A lysine on a loop of the target, a DUF1971 domain-containing protein, stood out at the site where a 73-residue minibinder docked. In the starting design, aspartates on the binder's second helix paired with this lysine, while the binder's second strand ran alongside a target strand and reached a patch of prolines and phenylalanines.

Target sequence: MRNVLPDGVEKYAESPLFSEQTVPEKLISEHDLKAGVWGKLCVIDGTLEYHIPGGSHRSQLLKAGEYVVIEPQQVHFVKPVRNVQFKVEFYR

Starting binder: QPPEFRLVITLPAKTPAELERAVETLAAIAARLGVNVDAEDVVDNGFLVIVYDGKSVEIAIEGDTVRLIYEAQ

The two are predicted to dock like this:
């Protein structure tokens, strides 16, 4: 999975801190970020799976202190695994 | 550290038209509190948190409601 943001993007917003109990249905369903928007999915505590669905489905387990970079328009979803707390930072 | 001021506003958003109006209303309130929030980003993401100049605004769509949480030191 990607873990480097491109040069020249800046953080402009973030999500609330989500837990397994508060994660919105949208995030556990397939969705994407709009063109030009990058995400940084940050796991603060517990564990979370990050999924890129499709014919060559890819997934990565993330634990506390780990993150992945979400590319613009990349269809993805998350799956809480164990007592997760996480957030998404948005860059453009 | 706990904020010195906290404001919570919840509006109904049972229909797409109510949702759009609620998000626009909350974004306008955020602007009057000194934090510019792009209503389109809230609708697209379902949530948005902006931290600016010692203030934070969270706007989130939760089921049939939209909620604003403003905190300031």
């Amino acid at each position: 999975m990607r873990n480097v943001l491109p040069d020249g993007v800046e953080k402009y917003a973030e999500s609330p801190l989500f837990s397994e109990q508060t994660v919105p249905e949208k995030l556990i369903s397939e969705h994407d970020l709009k063109a030009g928007v990058w995400g940084k999915l940050c796991v603060i505590d517990g564990t979370l799976e990050y999924h890129i669905p499709g014919g060559s489905h890819r997934s990565q387990l993330l634990k506390a202190g780990e993150y992945v970079v979400i590319e613009p328009q990349q269809v993805h979803f998350v799956k809480p695994v164990r007592n997760v707390q996480f957030k998404v930072e948005f860059y453009r | 550290q706990p904020p010195e001021f906290r404001l919570v506003i919840t509006l109904p958003a049972k229909t797409p038209a109510e949702l759009e109006r609620a998000v626009e209303t909350l974004a306008a309130i955020a602007a009057r509190l000194g934090v510019n929030v792009d209503a389109e980003d809230v609708v697209d993401n379902g949530f948005l948190v902006i931290v600016y100049d010692g203030k934070s605004v969270e706007i989130a769509i939760e089921g049939d409601t939209v909620r604003l949480i403003y905190e300031a030191q």

The structures and effects on binding described here were not measured, but are presumably sensible estimates from a structure prediction model. Each variant was compared with the baseline, the best design up to that point.

## Variant 1: V49F

The binder's V49, on the second strand, made a backbone-to-backbone hydrogen bond with target E14 and rested against E14, S15 and P16. Placed in the baseline, V49F seemed unfavorable to predicted binding. The variant could not be docked with confidence, so its contacts offered no explanation, although a ring may have been too bulky where the strands met. Valine stayed.

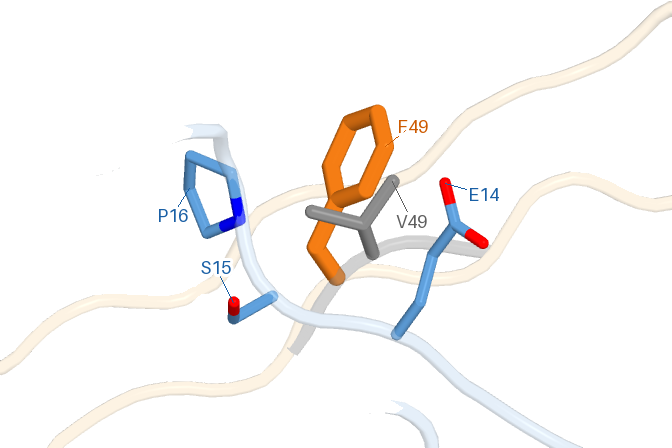
V49F beside target E14, S15 and P16, with the old side chain in gray, the new one in orange and target residues in blue. These views use one predicted model apiece and draw its polar contacts as dashes; only those that persist from model to model count as bonds in the text.

## Variant 2: D44H

On the binder's second helix, D44 formed a salt bridge with the loop lysine, target K34, and a backbone hydrogen bond to target K26. Owing to D44H, the modelled complex strengthened greatly.

Histidine kept the bond to K26, hydrogen-bonded to both the backbone and side chain of target D32, and nestled against D32, L33 and K34. Elsewhere, binder D38 and E40 gained salt bridges to K34, and binder D41 gained a hydrogen bond to target Y12. A polar ring probably suited the acidic D32 better than another carboxylate did, while neighboring acids took over the lysine. D44H entered the baseline.

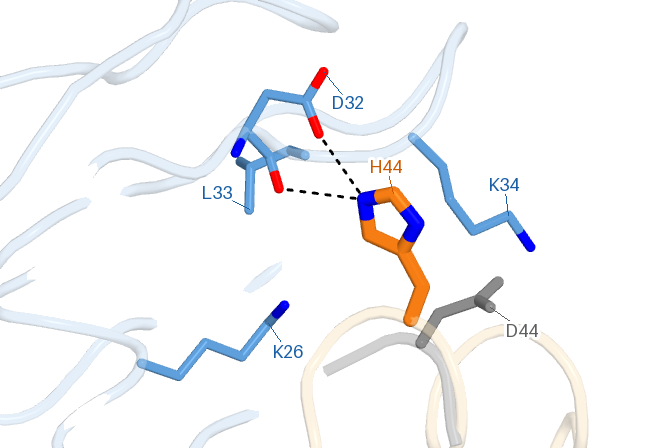
D44H with target K26, D32, L33 and K34.

## Variant 3: I50Y

The binder's I50, on the second strand, leaned on target A13. The model suggested that I50Y left affinity far lower than before. Tyrosine still met A13, but binder L48 lost its contact there, binder E58 left target P16, and binder D41 touched target K34 without its salt bridge. The larger side chain may have levered the binder out of position, and it was not kept.

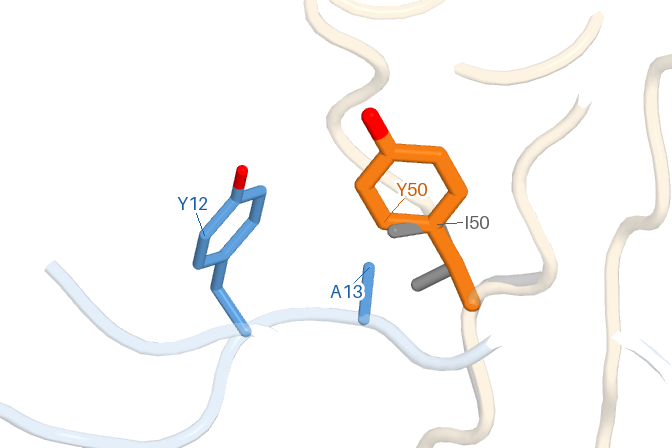
I50Y with target Y12 and A13.

## Variant 4: V51R

One place along the binder strand, V51 only grazed target E14. Added to the baseline, V51R appeared to favor binding in the model. Arginine formed a salt bridge with E14, presumably because it had the reach and positive charge that valine lacked. The swap was carried forward with D44H.

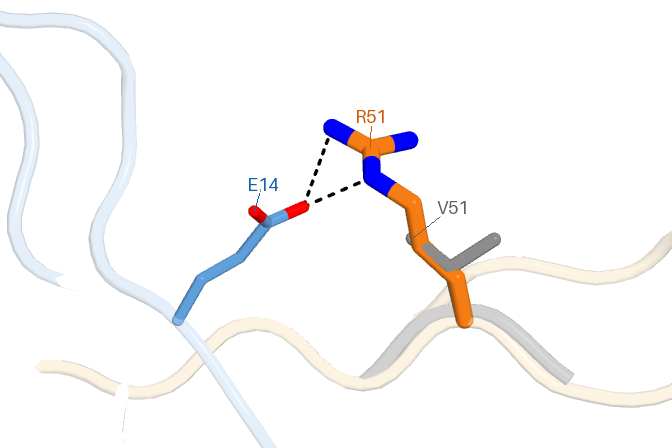
V51R with target E14.

## Variant 5: V49M

V49M put a long, flexible side chain in place of the binder valine lying against target E14, S15 and P16. With this swap, the predicted complex weakened. Methionine preserved the backbone bond and the contacts with E14 and S15 but lost P16, while binder N45 came to rest on target F90. The short, branched valine, well suited to a strand, probably fitted here better than either methionine or phenylalanine, and it remained.

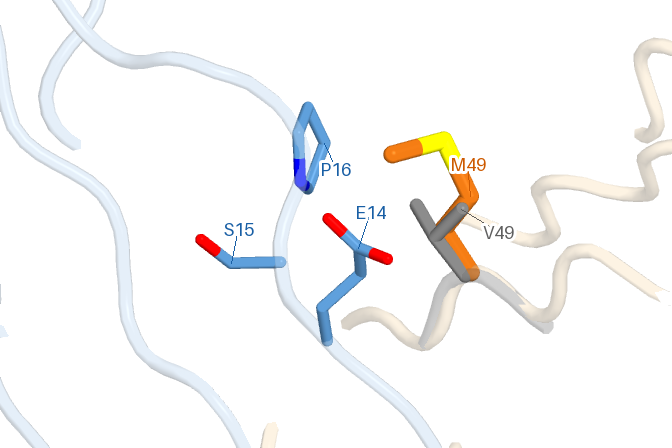
V49M with target E14, S15 and P16.

## Variant 6: E40K

The binder's E40, on the second helix, was salt-bridged to target K34. E40K left the computed affinity much lower. The new lysine scarcely met K34. Binder D41 also lost its hydrogen bond to target Y12, and binder H44 lost its bond to the side chain of target D32 and its contact with L33. Repulsion between the lysines probably unsettled the helix against the target loop. The baseline kept E40.

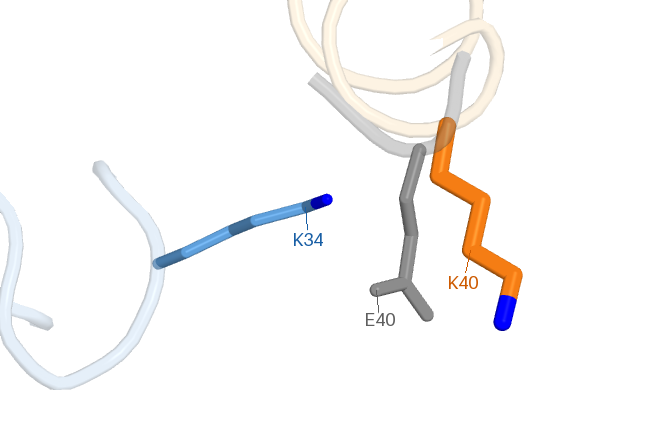
E40K with target K34.

## Variant 7: I50T

I50T replaced the binder isoleucine resting on target A13 with a smaller, polar residue of similar branching. In the baseline, this swap seemed favorable to predicted binding. Threonine only brushed target Y12 and A13, so no new contact explained the gain. Taken with the tyrosine variant, the result suggested that less bulk here let the strands settle together more easily. I50T joined D44H and V51R in the baseline.

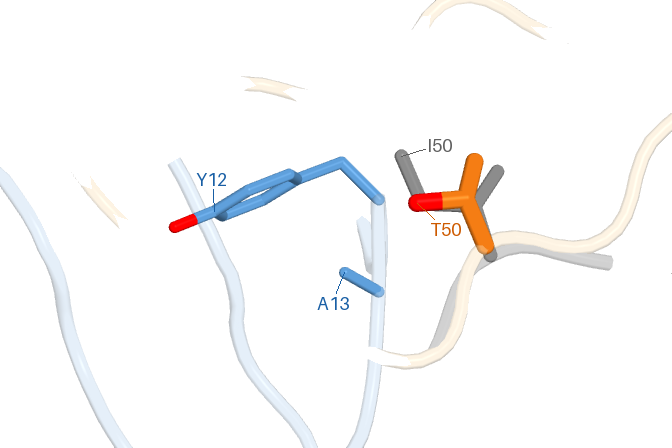
I50T with target Y12 and A13.

## Variant 8: V49F

V49F was now tried with T50 and R51 present, the binder valine still bonded to the backbone of target E14 and touching E14, S15 and P16. Owing to the swap, the modelled complex weakened sharply. Again no reliable docked arrangement emerged, so no particular contact could be blamed. The changed neighbors had apparently made no room for a ring, and valine was retained.

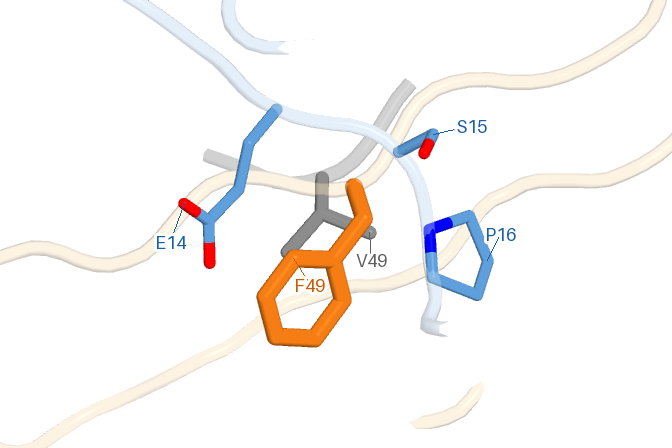
V49F with target E14, S15 and P16.

## Variant 9: N45R

The binder's N45, on the second helix, lay just within reach of target K26, L33 and F90. The model suggested that N45R left affinity far below that of the baseline. Arginine settled against F90, and binder R51 made closer contact with target E14. However, binder H44 lost its packing against target D32 and L33 and its bond to the D32 side chain. Fitting in the long arginine probably displaced the adjacent histidine. The swap was dropped.

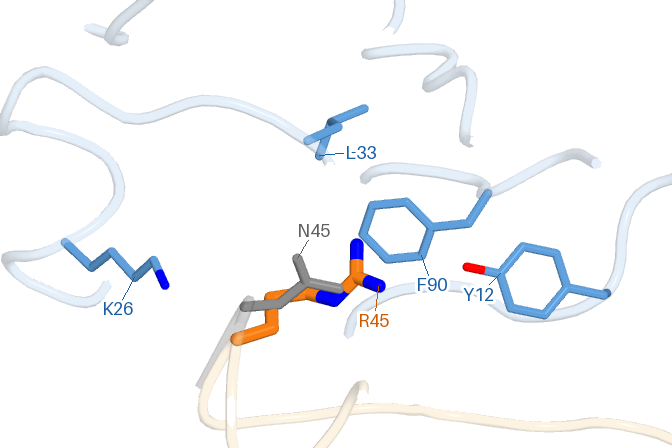
N45R with target Y12, K26, L33 and F90.

## Variant 10: D38N

From a binder loop, D38 formed salt bridges with target K34 and R92. D38N, which kept the shape but removed the charge, appeared strongly unfavorable to binding in the model. Asparagine made only glancing contact with either partner, and binder H44 no longer lay against target D32. A new salt bridge from binder D41 to R92 did not compensate. With the size nearly unchanged, the lost charge was the likely cause. D38 stayed.

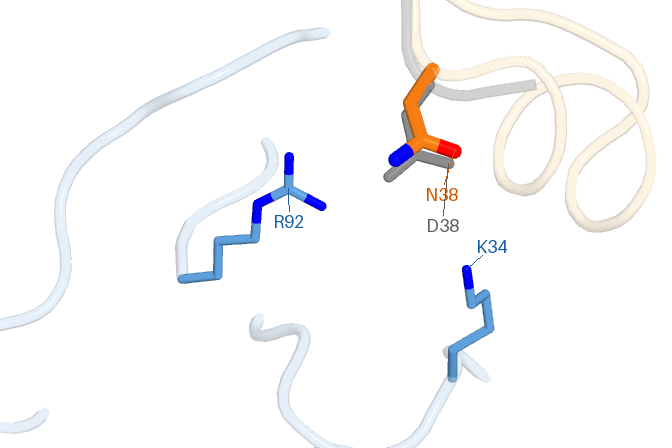
D38N with target K34 and R92.

## Variant 11: F47I

The ring of binder F47, on the second strand, sat among target S15, P16, F18, P24, L27 and F90. With F47I, the predicted complex became much weaker. Isoleucine reached only P16, while binder E58 lost that proline and binder H44 lost its packing on target D32. New contacts from binder D41 to target R92 and binder R51 to target E14 did not offset this. Hydrophobicity alone seemed insufficient for a pocket that a broad aromatic ring could span, and F47 was kept.

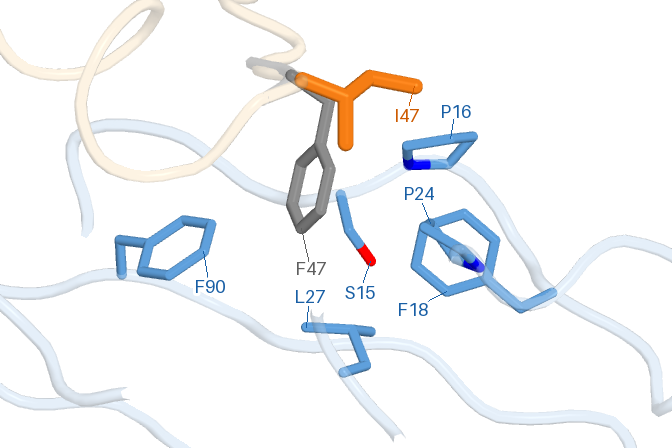
F47I with target S15, P16, F18, P24, L27 and F90.

## Variant 12: H44R

Binder H44 lay against target D32, L33 and K34, hydrogen-bonded to D32 and, by a backbone bond, to K26. H44R left the expected affinity lower than before. Arginine kept the K26 bond and the K34 contact and formed a salt bridge with D32, but gave up histidine's hydrogen bonds to D32 and its snug fit on D32 and L33. The compact ring apparently offered this loop more than charge pairing did, so histidine remained.

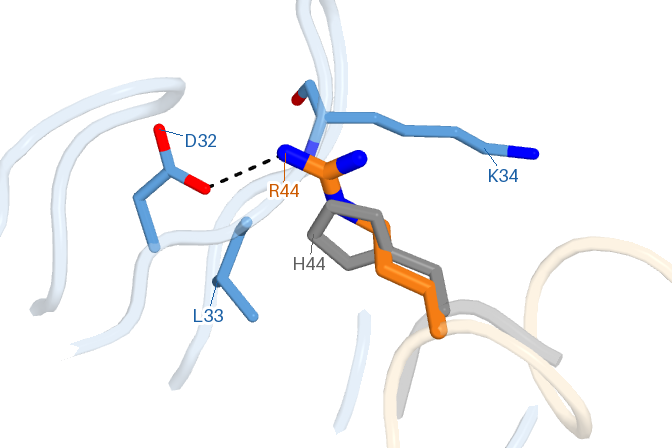
H44R with target D32, L33 and K34.

## Variant 13: E40W

Binder E40 both lay along target K34 and paired with its charge. Placed in the baseline, E40W seemed highly unfavorable to predicted binding. Tryptophan hardly reached the lysine, and binder H44 lost its packing against target D32. Since a positive and an aromatic replacement both fared badly, the missing carboxylate was the simplest explanation. The baseline was unchanged.

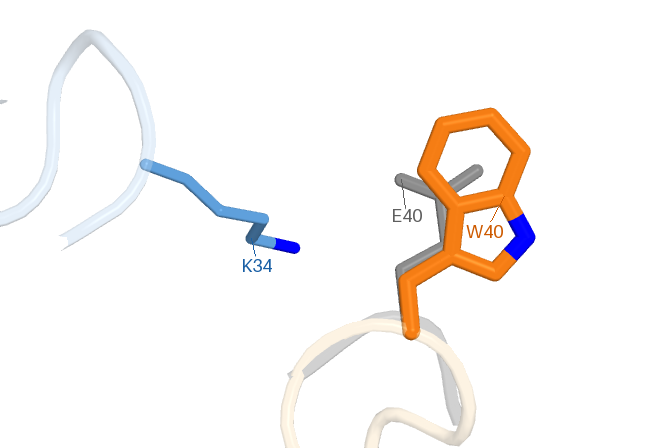
E40W with target K34.

## Variant 14: L48E

The binder's L48, on the second strand, touched target A13 and F90. Owing to L48E, the computed complex weakened greatly. Glutamate held on to A13 but lost F90, although binder D41 gained a salt bridge with target R92. A carboxylate was probably costly to bury against these nonpolar side chains, and leucine stayed.

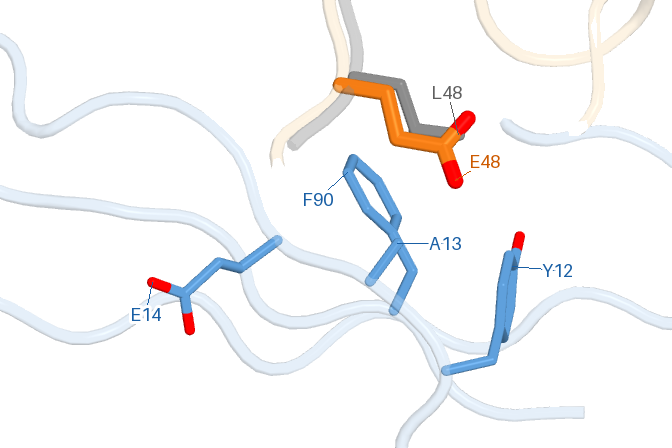
L48E with target Y12, A13, E14 and F90.

## Variant 15: D38Q

D38Q put a longer, neutral amide in place of the binder aspartate bridging target K34 and R92. The model suggested that it left affinity much lower than before. Glutamine merely skimmed R92. Binder D41 paired with R92 but lost its hold on target Y12, and binder H44 lost its bond to the side chain of target D32. As with asparagine, an amide seemed no substitute for the negative charge, and the swap was set aside.

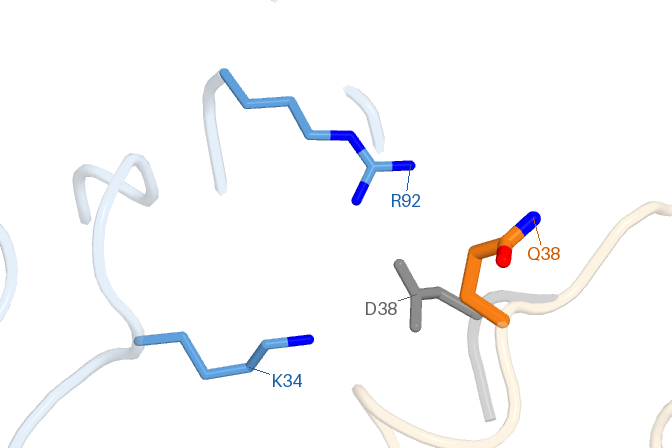
D38Q with target K34 and R92.

## Variant 16: L48H

L48H placed a polar ring where the binder leucine met target A13 and F90. In the baseline, it appeared very unfavorable to predicted binding. Histidine lay against target Y12 and A13 but missed F90, and binder H44 lost its packing and side-chain hydrogen bond with target D32. Both polar replacements had lost F90, which pointed to a need for leucine's nonpolar contact there. L48 was retained.

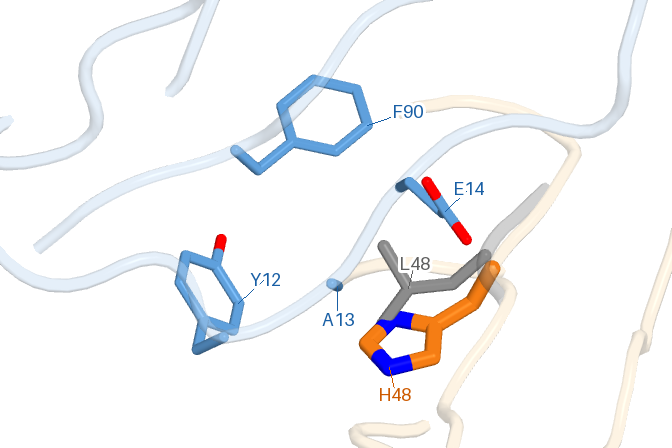
L48H with target Y12, A13, E14 and F90.

## The best design and what the site favored

The best design carried D44H/I50T/V51R. It was predicted to bind far better than the start, and its interface was modelled with confidence.

Final binder: QPPEFRLVITLPAKTPAELERAVETLAAIAARLGVNVDAEDVVHNGFLVTRYDGKSVEIAIEGDTVRLIYEAQ

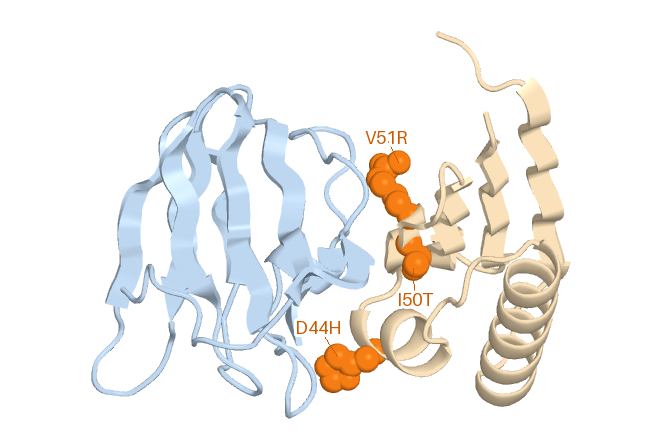
The whole final complex, with the target in pale blue, the binder in pale orange and the side chains that differ from the start as orange spheres.

On the polar side of the site, the predictions favored a cluster of binder acids, D38, E40 and D41, around target K34, with D38 also reaching target R92 and D41 bonding to target Y12. Beside them, histidine at binder position 44 fitted the target loop from D32 to K34 better than aspartate or arginine did.

Along the binder strand, they favored an aromatic ring at 47 for the pocket of prolines and phenylalanines, and a nonpolar leucine at 48 for target A13 and F90. A compact valine suited 49, where the backbones paired, a small threonine suited 50, and arginine at 51 answered the charge of target E14.

The predictions disfavored removing the negative charge at binder positions 38 or 40, shrinking 47, making 48 polar, or adding bulk at 45, 49 or 50. Many of these swaps also loosened the fit of binder H44, so a new contact appeared worth having only when it left the rest of the interface in place.